Designing a minibinder against a bacterial dUTP diphosphatase

The target is a bacterial dUTP diphosphatase, an enzyme that breaks down dUTP and so helps keep uracil out of DNA. The site poses a mixed chemical problem. Strand residues Met33, Val98 and Ile99 offer nonpolar surface, as do Ala32, Pro37, Pro96 and Met103 in the loops. Close by lie polar Gln31, Thr34, Gln94, Thr100 and Ser101, and acidic Asp36 and Glu39. A binder has to cover the greasy parts without leaving the charges and the exposed backbone unanswered. Every structure and every outcome here is computed; none is measured.

Target sequence: MKILVKRINQAARLPVYNHPGDAGLDLFSCQAMTIDPGETAAVPTGLQLAIPFGYAGLVWDKSGLALQGIHRLAGVVDAGYRGEVKIVLTNLSQTPFVITSGMKIAQLLIQPVEIPEPVEVETLDETRRGEAGFGSTGLF

The binder is a 77-residue helical minibinder, and two of its helices face the site. In the starting model, helix 1 places Leu13 against Thr100, Phe14 against Val98 and Thr100, Met18 against Val98, and Leu21 against Pro96. Helix 2 places Arg36 against Pro96 and Leu43 against Ala32 and Met33. Its Lys40 forms a salt bridge with Asp36, and its Asn47 packs against Ala32 while its side chain hydrogen-bonds to that residue's backbone. Each design below changes the incumbent, the best design so far, and replaces it only if predicted to bind better.

Starting binder sequence: QDDRSIPFDAEVLFRVAMRALRLAEGASPEVRRAVRRLVKLFLRAGNRGDERAYRRYARAVLEAESPEALARFYRRQ

Computed backbone of the complex, before any changes:
């Protein structure tokens, strides 16, 4: 499978797998900026993508940034989206987060997705899980 | 002191910005705000390719002996 990538900024870096077996392609900033404590910003990649129909791009945070209190918001890139891919990050830490051009800020997974038709019903069948969720299996 | 030009690249931009912010850790809120604003000016100079301003800001950070000195430098910009 191939995804088509267009650079719209000369500072943009193409998505790349850093190591064999990595699930996600690295995504990079194409400019320098800061995200102050408590702020949310869209970081430009300088890239446009053509993701094949039946797939979605999933933008995920990187573990090292997550440990610093930098979290990704949103992140679904539809197959028909042709705008610039921007990485929405929020700074949950108490220090400014500095970004410079070419810095790894997220990763991109290409995920097969189903496009179901929702059908409303009055009742659902019973299952073993039922209405259980949110740690219902216990902590131990 | 070395009279060579400070390299104009993204890694130096990052390290100098981080040095300024680390220098201001523990300073008063007013001084921290001034240093954060200076860092924004520095990053904008990098984005514009303004090498003269970039080097002026970078030198100020590298030579600063206190966060207060760096805040004073910002207020003169």
């Amino acid at each position: 499978m191939k995804i088509l990538v267009k650079r719209i900024n000369q500072a943009a870096r193409l998505p790349v797998y850093n190591h064999p077996g990595d699930a996600g392609l690295d995504l990079f900033s194409c400019q320098a900026m800061t995200i102050d404590p408590g702020e949310t910003a869209a970081v430009p990649t300088g890239l446009q993508l053509a993701i094949p129909f039946g797939y979605a791009g999933l933008v995920w945070d990187k573990s090292g940034l997550a440990l610093q209190g930098i979290h990704r918001l949103a992140g679904v890139v539809d197959a028909g989206y042709r705008g610039e891919v921007k990485i929405v990050l929020t700074n949950l830490s108490q220090t400014p987060f500095v970004i410079t051009s070419g810095m790894k800020i997220a990763q991109l997974l290409i995920q097969p997705v189903e496009i179901p038709e929702p059908v409303e019903v009055e009742t659902l069948d019973e299952t073993r899980r039922g209405e259980a969720g949110f740690g219902s299996t216990g902590l131990f | 002191q070395d009279d060579r030009s400070i390299p104009f690249d993204a890694e130096v931009l990052f390290r100098v910005a981080m040095r300024a912010l680390r220098l201001a850790e523990g300073a008063s809120p007013e001084v921290r705000r001034a240093v954060r604003r200076l860092v924004k000016l520095f990053l904008r100079a990098g984005n514009r390719g303004d090498e003269r301003a970039y080097r002026r800001y970078a030198r100020a950070v590298l030579e600063a002996e206190s966060p207060e000195a760096l805040a004073r430098f910002y207020r003169r910009q």

With Asn47→Tyr, binding is predicted to weaken. Asn47, on helix 2, uses a compact side chain to hydrogen-bond to the backbone of Ala32 and pack against it. For Tyr47 the model gives no reliable placement, so no replacement contact can be named. Tyrosine is much larger and lacks the amide group, so it probably cannot fill the same role. The incumbent stays.

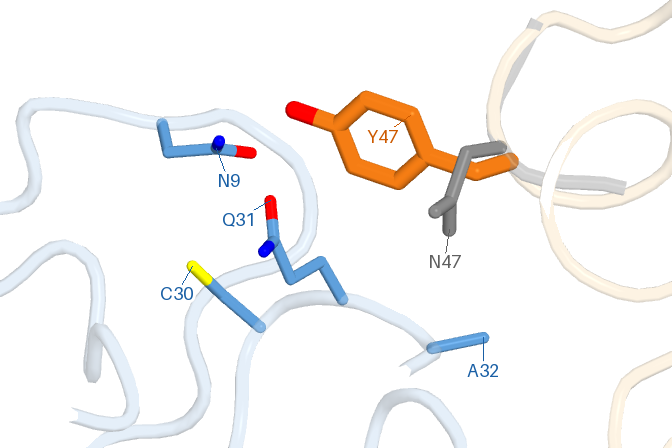
Asn47→Tyr, with the old side chain in gray, the new one in orange and target residues Asn9, Cys30, Gln31 and Ala32 in blue; the variant is laid onto the earlier design's pose. These views use one predicted model apiece and draw its polar contacts as dashes; the text goes by what most predictions agree on, which may be fewer bonds.

Computed for Met18→Asp with Leu43→Tyr: weaker binding to the target. Met18 packs against Val98 from helix 1, and Leu43 covers Ala32 and Met33 from helix 2. Neither new residue is placed with confidence. Aspartate is short and charged, so it likely covers Val98 poorly, but the pair cannot be separated. Neither mutation is kept.

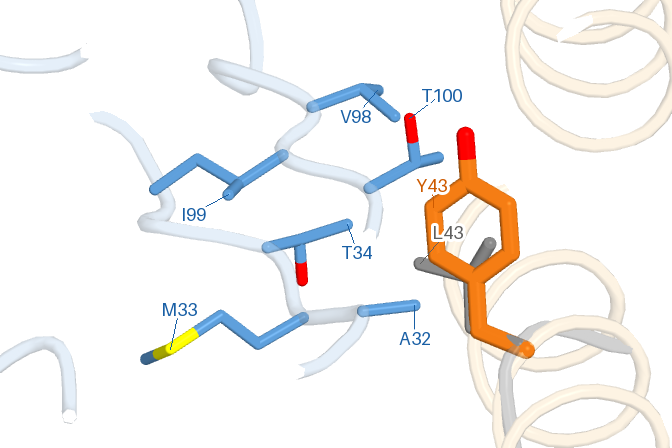
Leu43→Tyr near target residues Ala32, Met33, Thr34, Val98, Ile99 and Thr100, laid onto the earlier design's pose.

Summary for Arg36→Lys: a predicted setback. Arg36 sits on helix 2 and packs against Pro96 in a target loop; the position of Lys36 is uncertain in the model. The positive charge is retained, so charge alone does not explain the loss. Lysine lacks arginine's flat end group, which may suit the proline better. Arg36 remains.

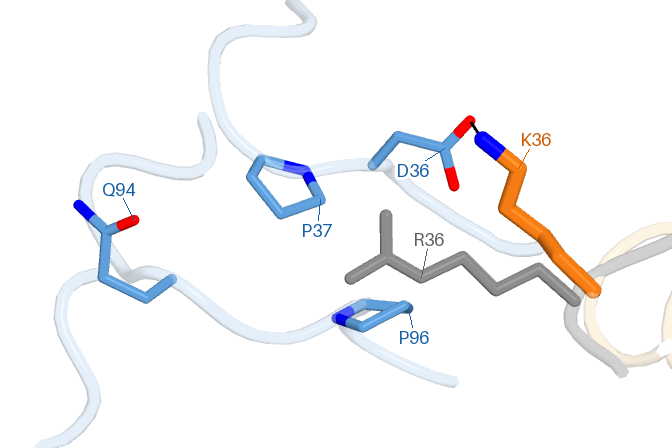
Arg36→Lys near target residues Asp36, Pro37, Gln94 and Pro96.

Consider Phe14→Val, Val39→Thr and Asn47→Gln together, which are predicted to worsen binding. Phe14 packs against Val98 and Thr100, Val39 makes only marginal contact with Thr34, and Asn47 holds Ala32. The model is unsure of all three replacements. Valine is smaller than phenylalanine and probably covers less of the target, though any of the three could be responsible. The incumbent is unchanged.

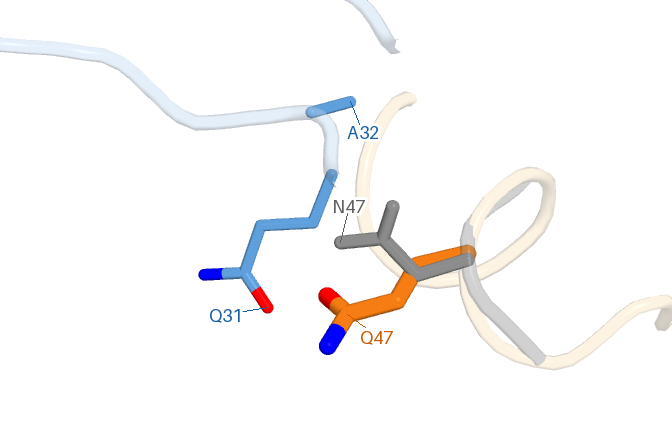
Asn47→Gln near target residues Gln31 and Ala32, laid onto the earlier design's pose.

The Leu43→Glu variant is thought to leave this binder less able to bind the target. Leu43 rests on Ala32 and Met33, and no dependable contact is modelled for Glu43. Here the mutation stands alone, so the predicted loss belongs to it. A negative charge is likely a poor match for these two nonpolar side chains. Leu43 stays in place.

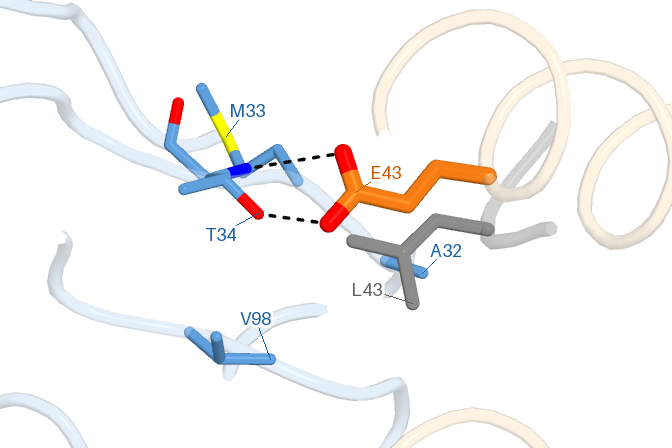
Leu43→Glu near target residues Ala32, Met33, Thr34 and Val98.

Next to the incumbent, the variant with Leu13→Tyr, Arg36→Trp and Lys40→Glu is predicted to bind the target worse. The originals pack against Thr100, pack against Pro96 and form a salt bridge with Asp36, respectively. None of the new side chains has a trustworthy position. Glu40 would bring a negative charge towards the negative Asp36, a likely source of repulsion, but the three effects are not isolated. All three are dropped.

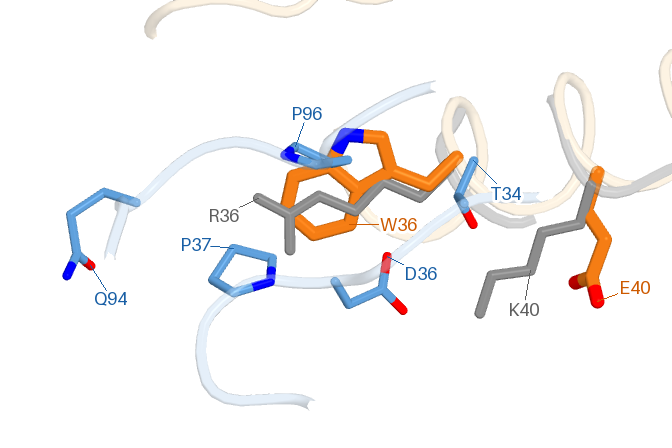
Arg36→Trp and Lys40→Glu near target residues Thr34, Asp36, Pro37, Gln94 and Pro96, laid onto the earlier design's pose.

With Phe14→Tyr and Arg36→Gln, binding is predicted to hold about steady. Tyr14 keeps the packing on Val98 and Thr100 and adds Met103, while Gln36 still packs against Pro96. The ring at position 14 survives the swap, which may be why its contacts do too. Whether one mutation offsets the other is unknown. With no clear gain, the pair is not carried forward.

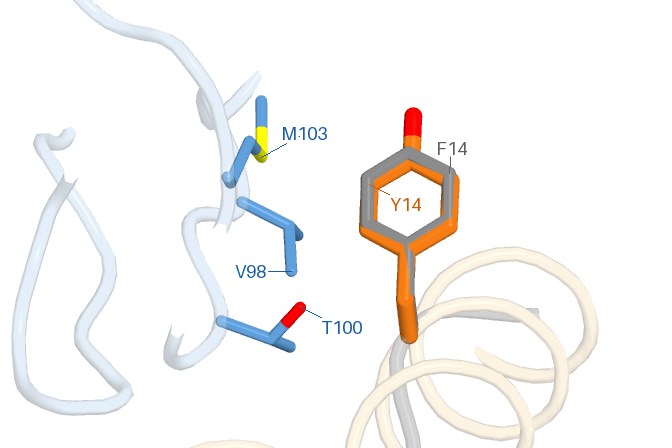
Phe14→Tyr near target residues Val98, Thr100 and Met103.

Computed for Ala17→Val, Ser66→Gly and Tyr74→Leu: weaker binding to the target. Ala17, on helix 1, only grazes Val98. Ser66, in a loop, and Tyr74, on helix 4, have no steady contact with the target at all. The new residues are not confidently placed, and the contacts do not explain the result. The incumbent keeps its original residues.

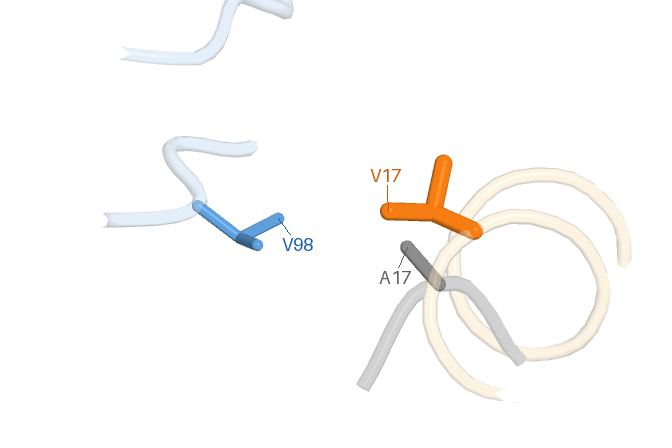
Ala17→Val near target residue Val98.

Summary for Ala17→Val, Leu43→Phe and Asn47→Phe: a predicted setback. Position 17 lies near Val98, Leu43 covers Ala32 and Met33, and Asn47 hydrogen-bonds to the backbone of Ala32. The model cannot settle any of the new side chains. Phenylalanine has no polar group with which to replace asparagine's hydrogen bond, a plausible part of the loss, but the blame cannot be divided. None is adopted.

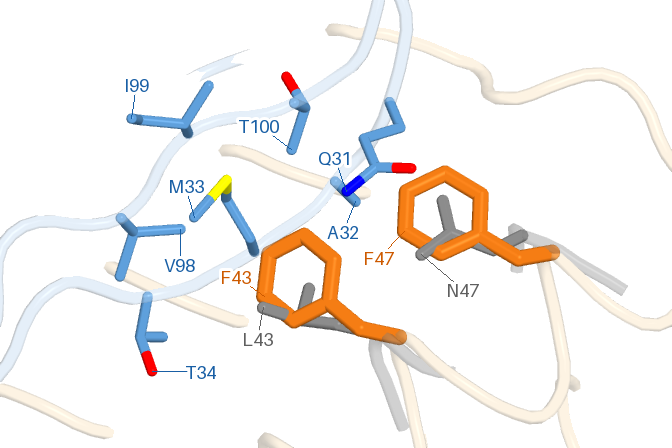
Asn47→Phe and Leu43→Phe near target residues Gln31, Ala32, Met33, Thr34, Val98, Ile99 and Thr100, laid onto the earlier design's pose.

Consider Met18→Ile with Lys40→Tyr, which is predicted to worsen binding. Met18 packs against Val98, and Lys40 pairs with Asp36 in a salt bridge. Both replacements lack a confident position. Tyrosine carries no positive charge to answer Asp36, which probably costs something, although the isoleucine may contribute as well. The incumbent carries on with Met18 and Lys40.

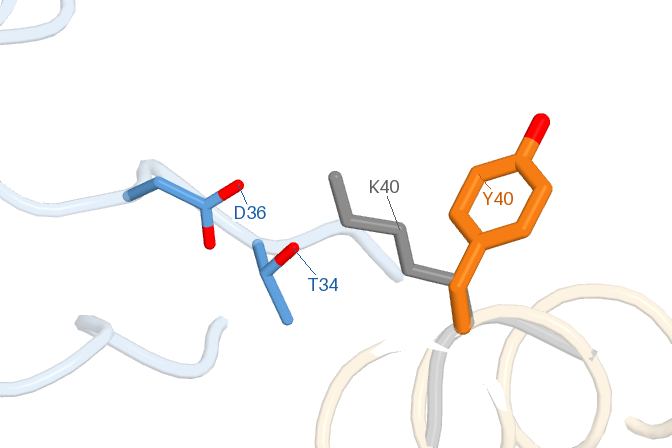
Lys40→Tyr near target residues Thr34 and Asp36, laid onto the earlier design's pose.

The variant with Phe14→Glu and Lys40→Arg is thought to leave this binder less able to bind the target. Phe14 covers Val98 and Thr100, and Lys40 forms the salt bridge with Asp36. Neither new contact is modelled reliably. Arginine keeps the positive charge, whereas glutamate puts a negative one against nonpolar Val98, so position 14 is the likelier problem, though this is not isolated. Both mutations are discarded.

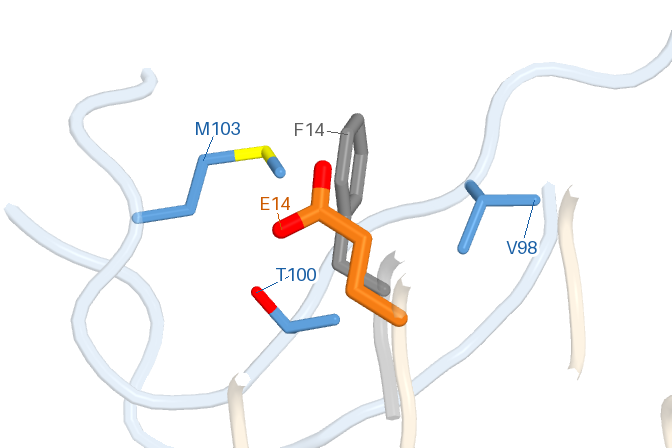
Phe14→Glu near target residues Val98, Thr100 and Met103.

Next to the incumbent, the Asn47→His variant is predicted to bind the target worse. Asn47 again gives up its packing on Ala32 and its hydrogen bond to that residue's backbone, and His47 has no settled pose. Histidine can form hydrogen bonds too, so polarity alone seems insufficient; its bulkier ring may not fit where the compact amide does. Asn47 is retained.

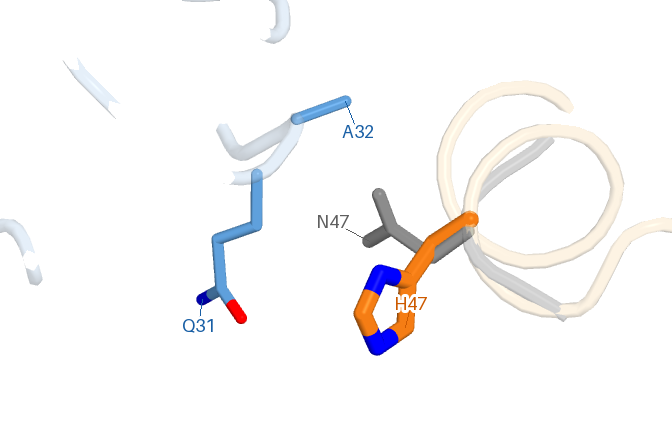
Asn47→His near target residues Gln31 and Ala32, laid onto the earlier design's pose.

With Leu13→Phe, binding is predicted to weaken. Leu13 packs against Thr100 from helix 1, and the model offers no firm position for Phe13. The mutation is made alone, so the predicted loss is its own. The aromatic ring is larger and more rigid than leucine's side chain, and it may fit poorly beside Thr100. The incumbent holds.

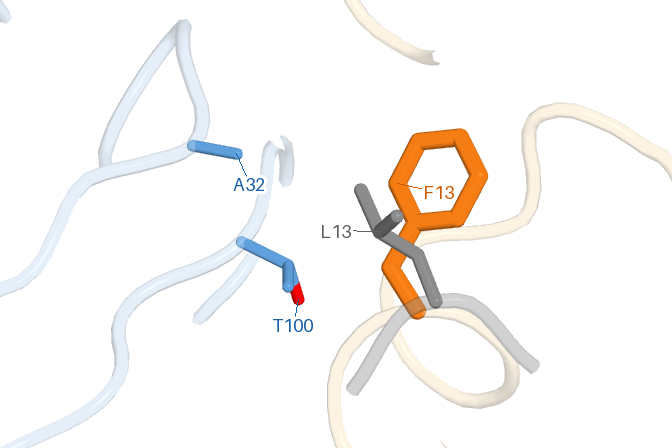
Leu13→Phe near target residues Ala32 and Thr100, laid onto the earlier design's pose.

Computed for Ala10→Pro: tighter binding to the target. Ala10, on helix 1, only brushes Thr100 and Ser101. Pro10 hydrogen-bonds to Thr100 through its own backbone and packs against Ser101. Proline's ring offers more surface than alanine's methyl group, which probably helps the packing. The mutation is kept, and the new incumbent carries Pro10.

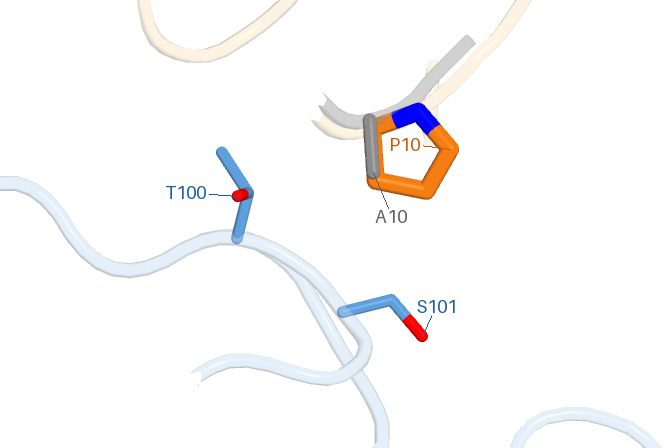
Ala10→Pro near target residues Thr100 and Ser101.

Summary for Lys40→Met: a large predicted setback. Lys40 supplies the salt bridge to Asp36, and Met40 has no confident placement. Methionine is also long and flexible but carries no charge, so this single mutation points to the positive charge as the feature that matters. The incumbent keeps Lys40 alongside Pro10.

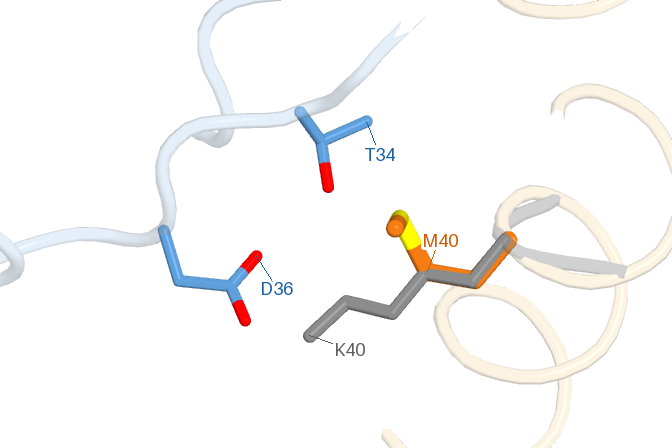
Lys40→Met near target residues Thr34 and Asp36, laid onto the earlier design's pose.

Consider Phe14→Tyr, now made alone and with Pro10 present, which is predicted to improve binding. Phe14 packs against Val98, Thr100 and Met103 in this incumbent, and Tyr14 packs against the same three residues. The listed contacts therefore do not explain the gain. The added hydroxyl is the only chemical difference, and it appears at least to be tolerated. Tyr14 joins Pro10 in the incumbent.

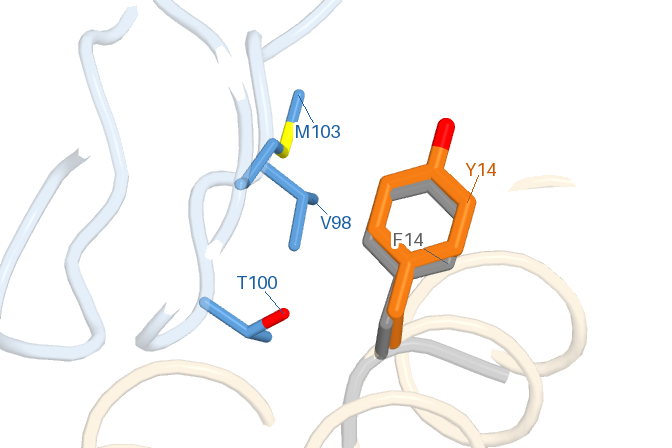
Phe14→Tyr near target residues Val98, Thr100 and Met103.

The Asn47→Val variant is thought to leave this binder far less able to bind the target. Asn47 both packs on Ala32 and hydrogen-bonds to its backbone, while Val47 is not placed with any certainty. Valine is close to asparagine in size but has no polar group in its side chain, so the missing hydrogen bond is a likely cause. Asn47 stays.

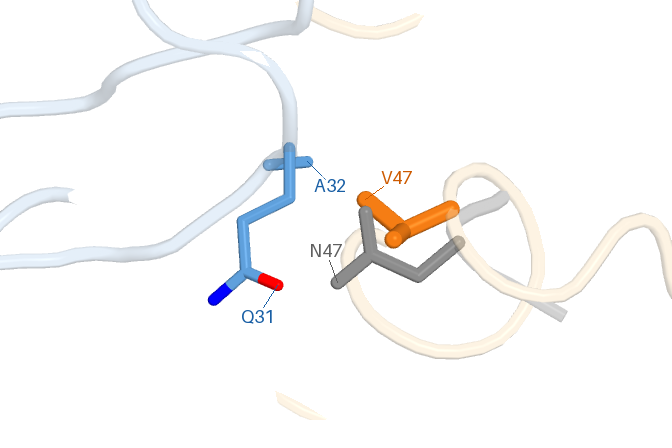
Asn47→Val near target residues Gln31 and Ala32, laid onto the earlier design's pose.

Next to the incumbent, the variant with Leu13→Met and Met18→Gln is predicted to bind the target better. Met13 makes only light contact with Ala32 and Thr100, where Leu13 packed on Thr100. Gln18 still packs against Val98, and Lys40 gains a hydrogen bond to Thr34. That new polar contact may help, but which mutation brings it about is unclear. Both are carried forward.

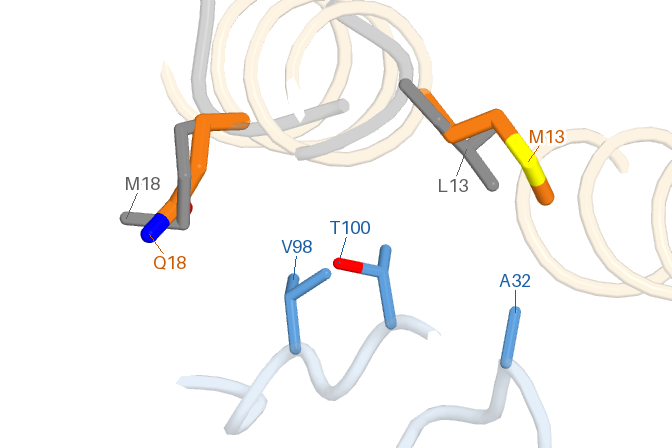
Leu13→Met and Met18→Gln near target residues Ala32, Val98 and Thr100.

With Asp9→Thr, Gln18→Arg and Leu43→His, binding is predicted to improve. Position 9, in a loop, has no steady target contact before or after, and Arg18 keeps the packing on Val98. His43 still covers Ala32 and Met33, and its side chain adds a hydrogen bond to the backbone of Met33, something leucine's cannot do. Elsewhere, Met13 now packs on Ala32, Arg36 on Asp36, and Lys40 hydrogen-bonds to the backbone of Thr34, while Tyr14 loses Met103. The histidine's new bond is a plausible contributor, but the credit is shared. All three mutations are kept.

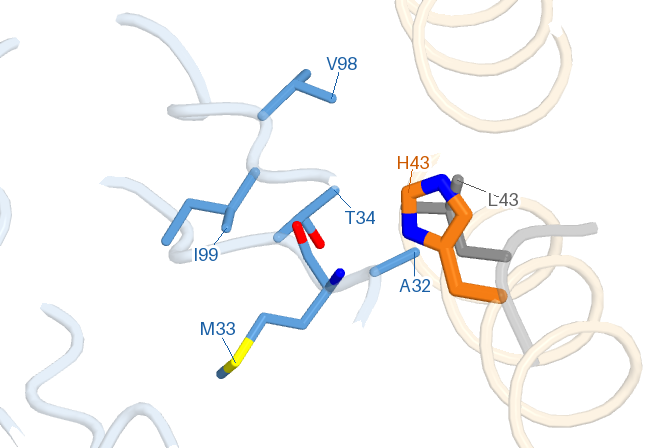
Leu43→His near target residues Ala32, Met33, Thr34, Val98 and Ile99.

This incumbent is the best design overall. It carries Thr9, Pro10, Met13, Tyr14, Arg18 and His43, and it is predicted to bind far better than the starting design.

Final binder sequence: QDDRSIPFTPEVMYRVARRALRLAEGASPEVRRAVRRLVKLFHRAGNRGDERAYRRYARAVLEAESPEALARFYRRQ

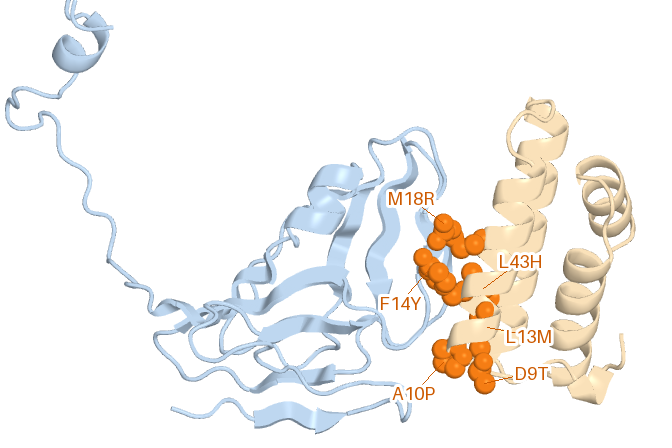
The whole final complex, with the target in pale blue, the binder in pale orange and the side chains that differ from the start as orange spheres.

What this target wants, as far as the predictions go, is a binder that matches polar and nonpolar features side by side. On helix 2, position 47 favors asparagine: tyrosine, histidine and valine each fail alone, which suggests that compact size and a polar amide are both needed. Position 40 favors lysine, which reaches Asp36, Glu39 and Thr34 in the final model. Losing its charge to methionine is costly; arginine was tried only beside a doubtful partner, so it remains open. Position 36 favors arginine over lysine, with glutamine unresolved. Position 43 accepts leucine or histidine, the latter seen only in company, and glutamate is best avoided.

On helix 1, position 14 favors an aromatic side chain, with tyrosine ahead of phenylalanine, against Val98 and Thr100. Position 10 favors proline. Position 13 seems to prefer a flexible, nonaromatic side chain: phenylalanine does worse alone, and methionine appears in a better design, though not by itself. At position 18, the long side chains of glutamine and arginine keep contact with Val98 in improved designs, while aspartate and isoleucine appear only in weaker combinations. Alanine at 17 and leucine at 21 also line the final interface; valine at 17 appears only in weaker combinations, and position 21 was never varied. Above all, the predictions favor keeping the positive charge opposite Asp36 and the hydrogen bond to Ala32's backbone, and adding new contacts around them.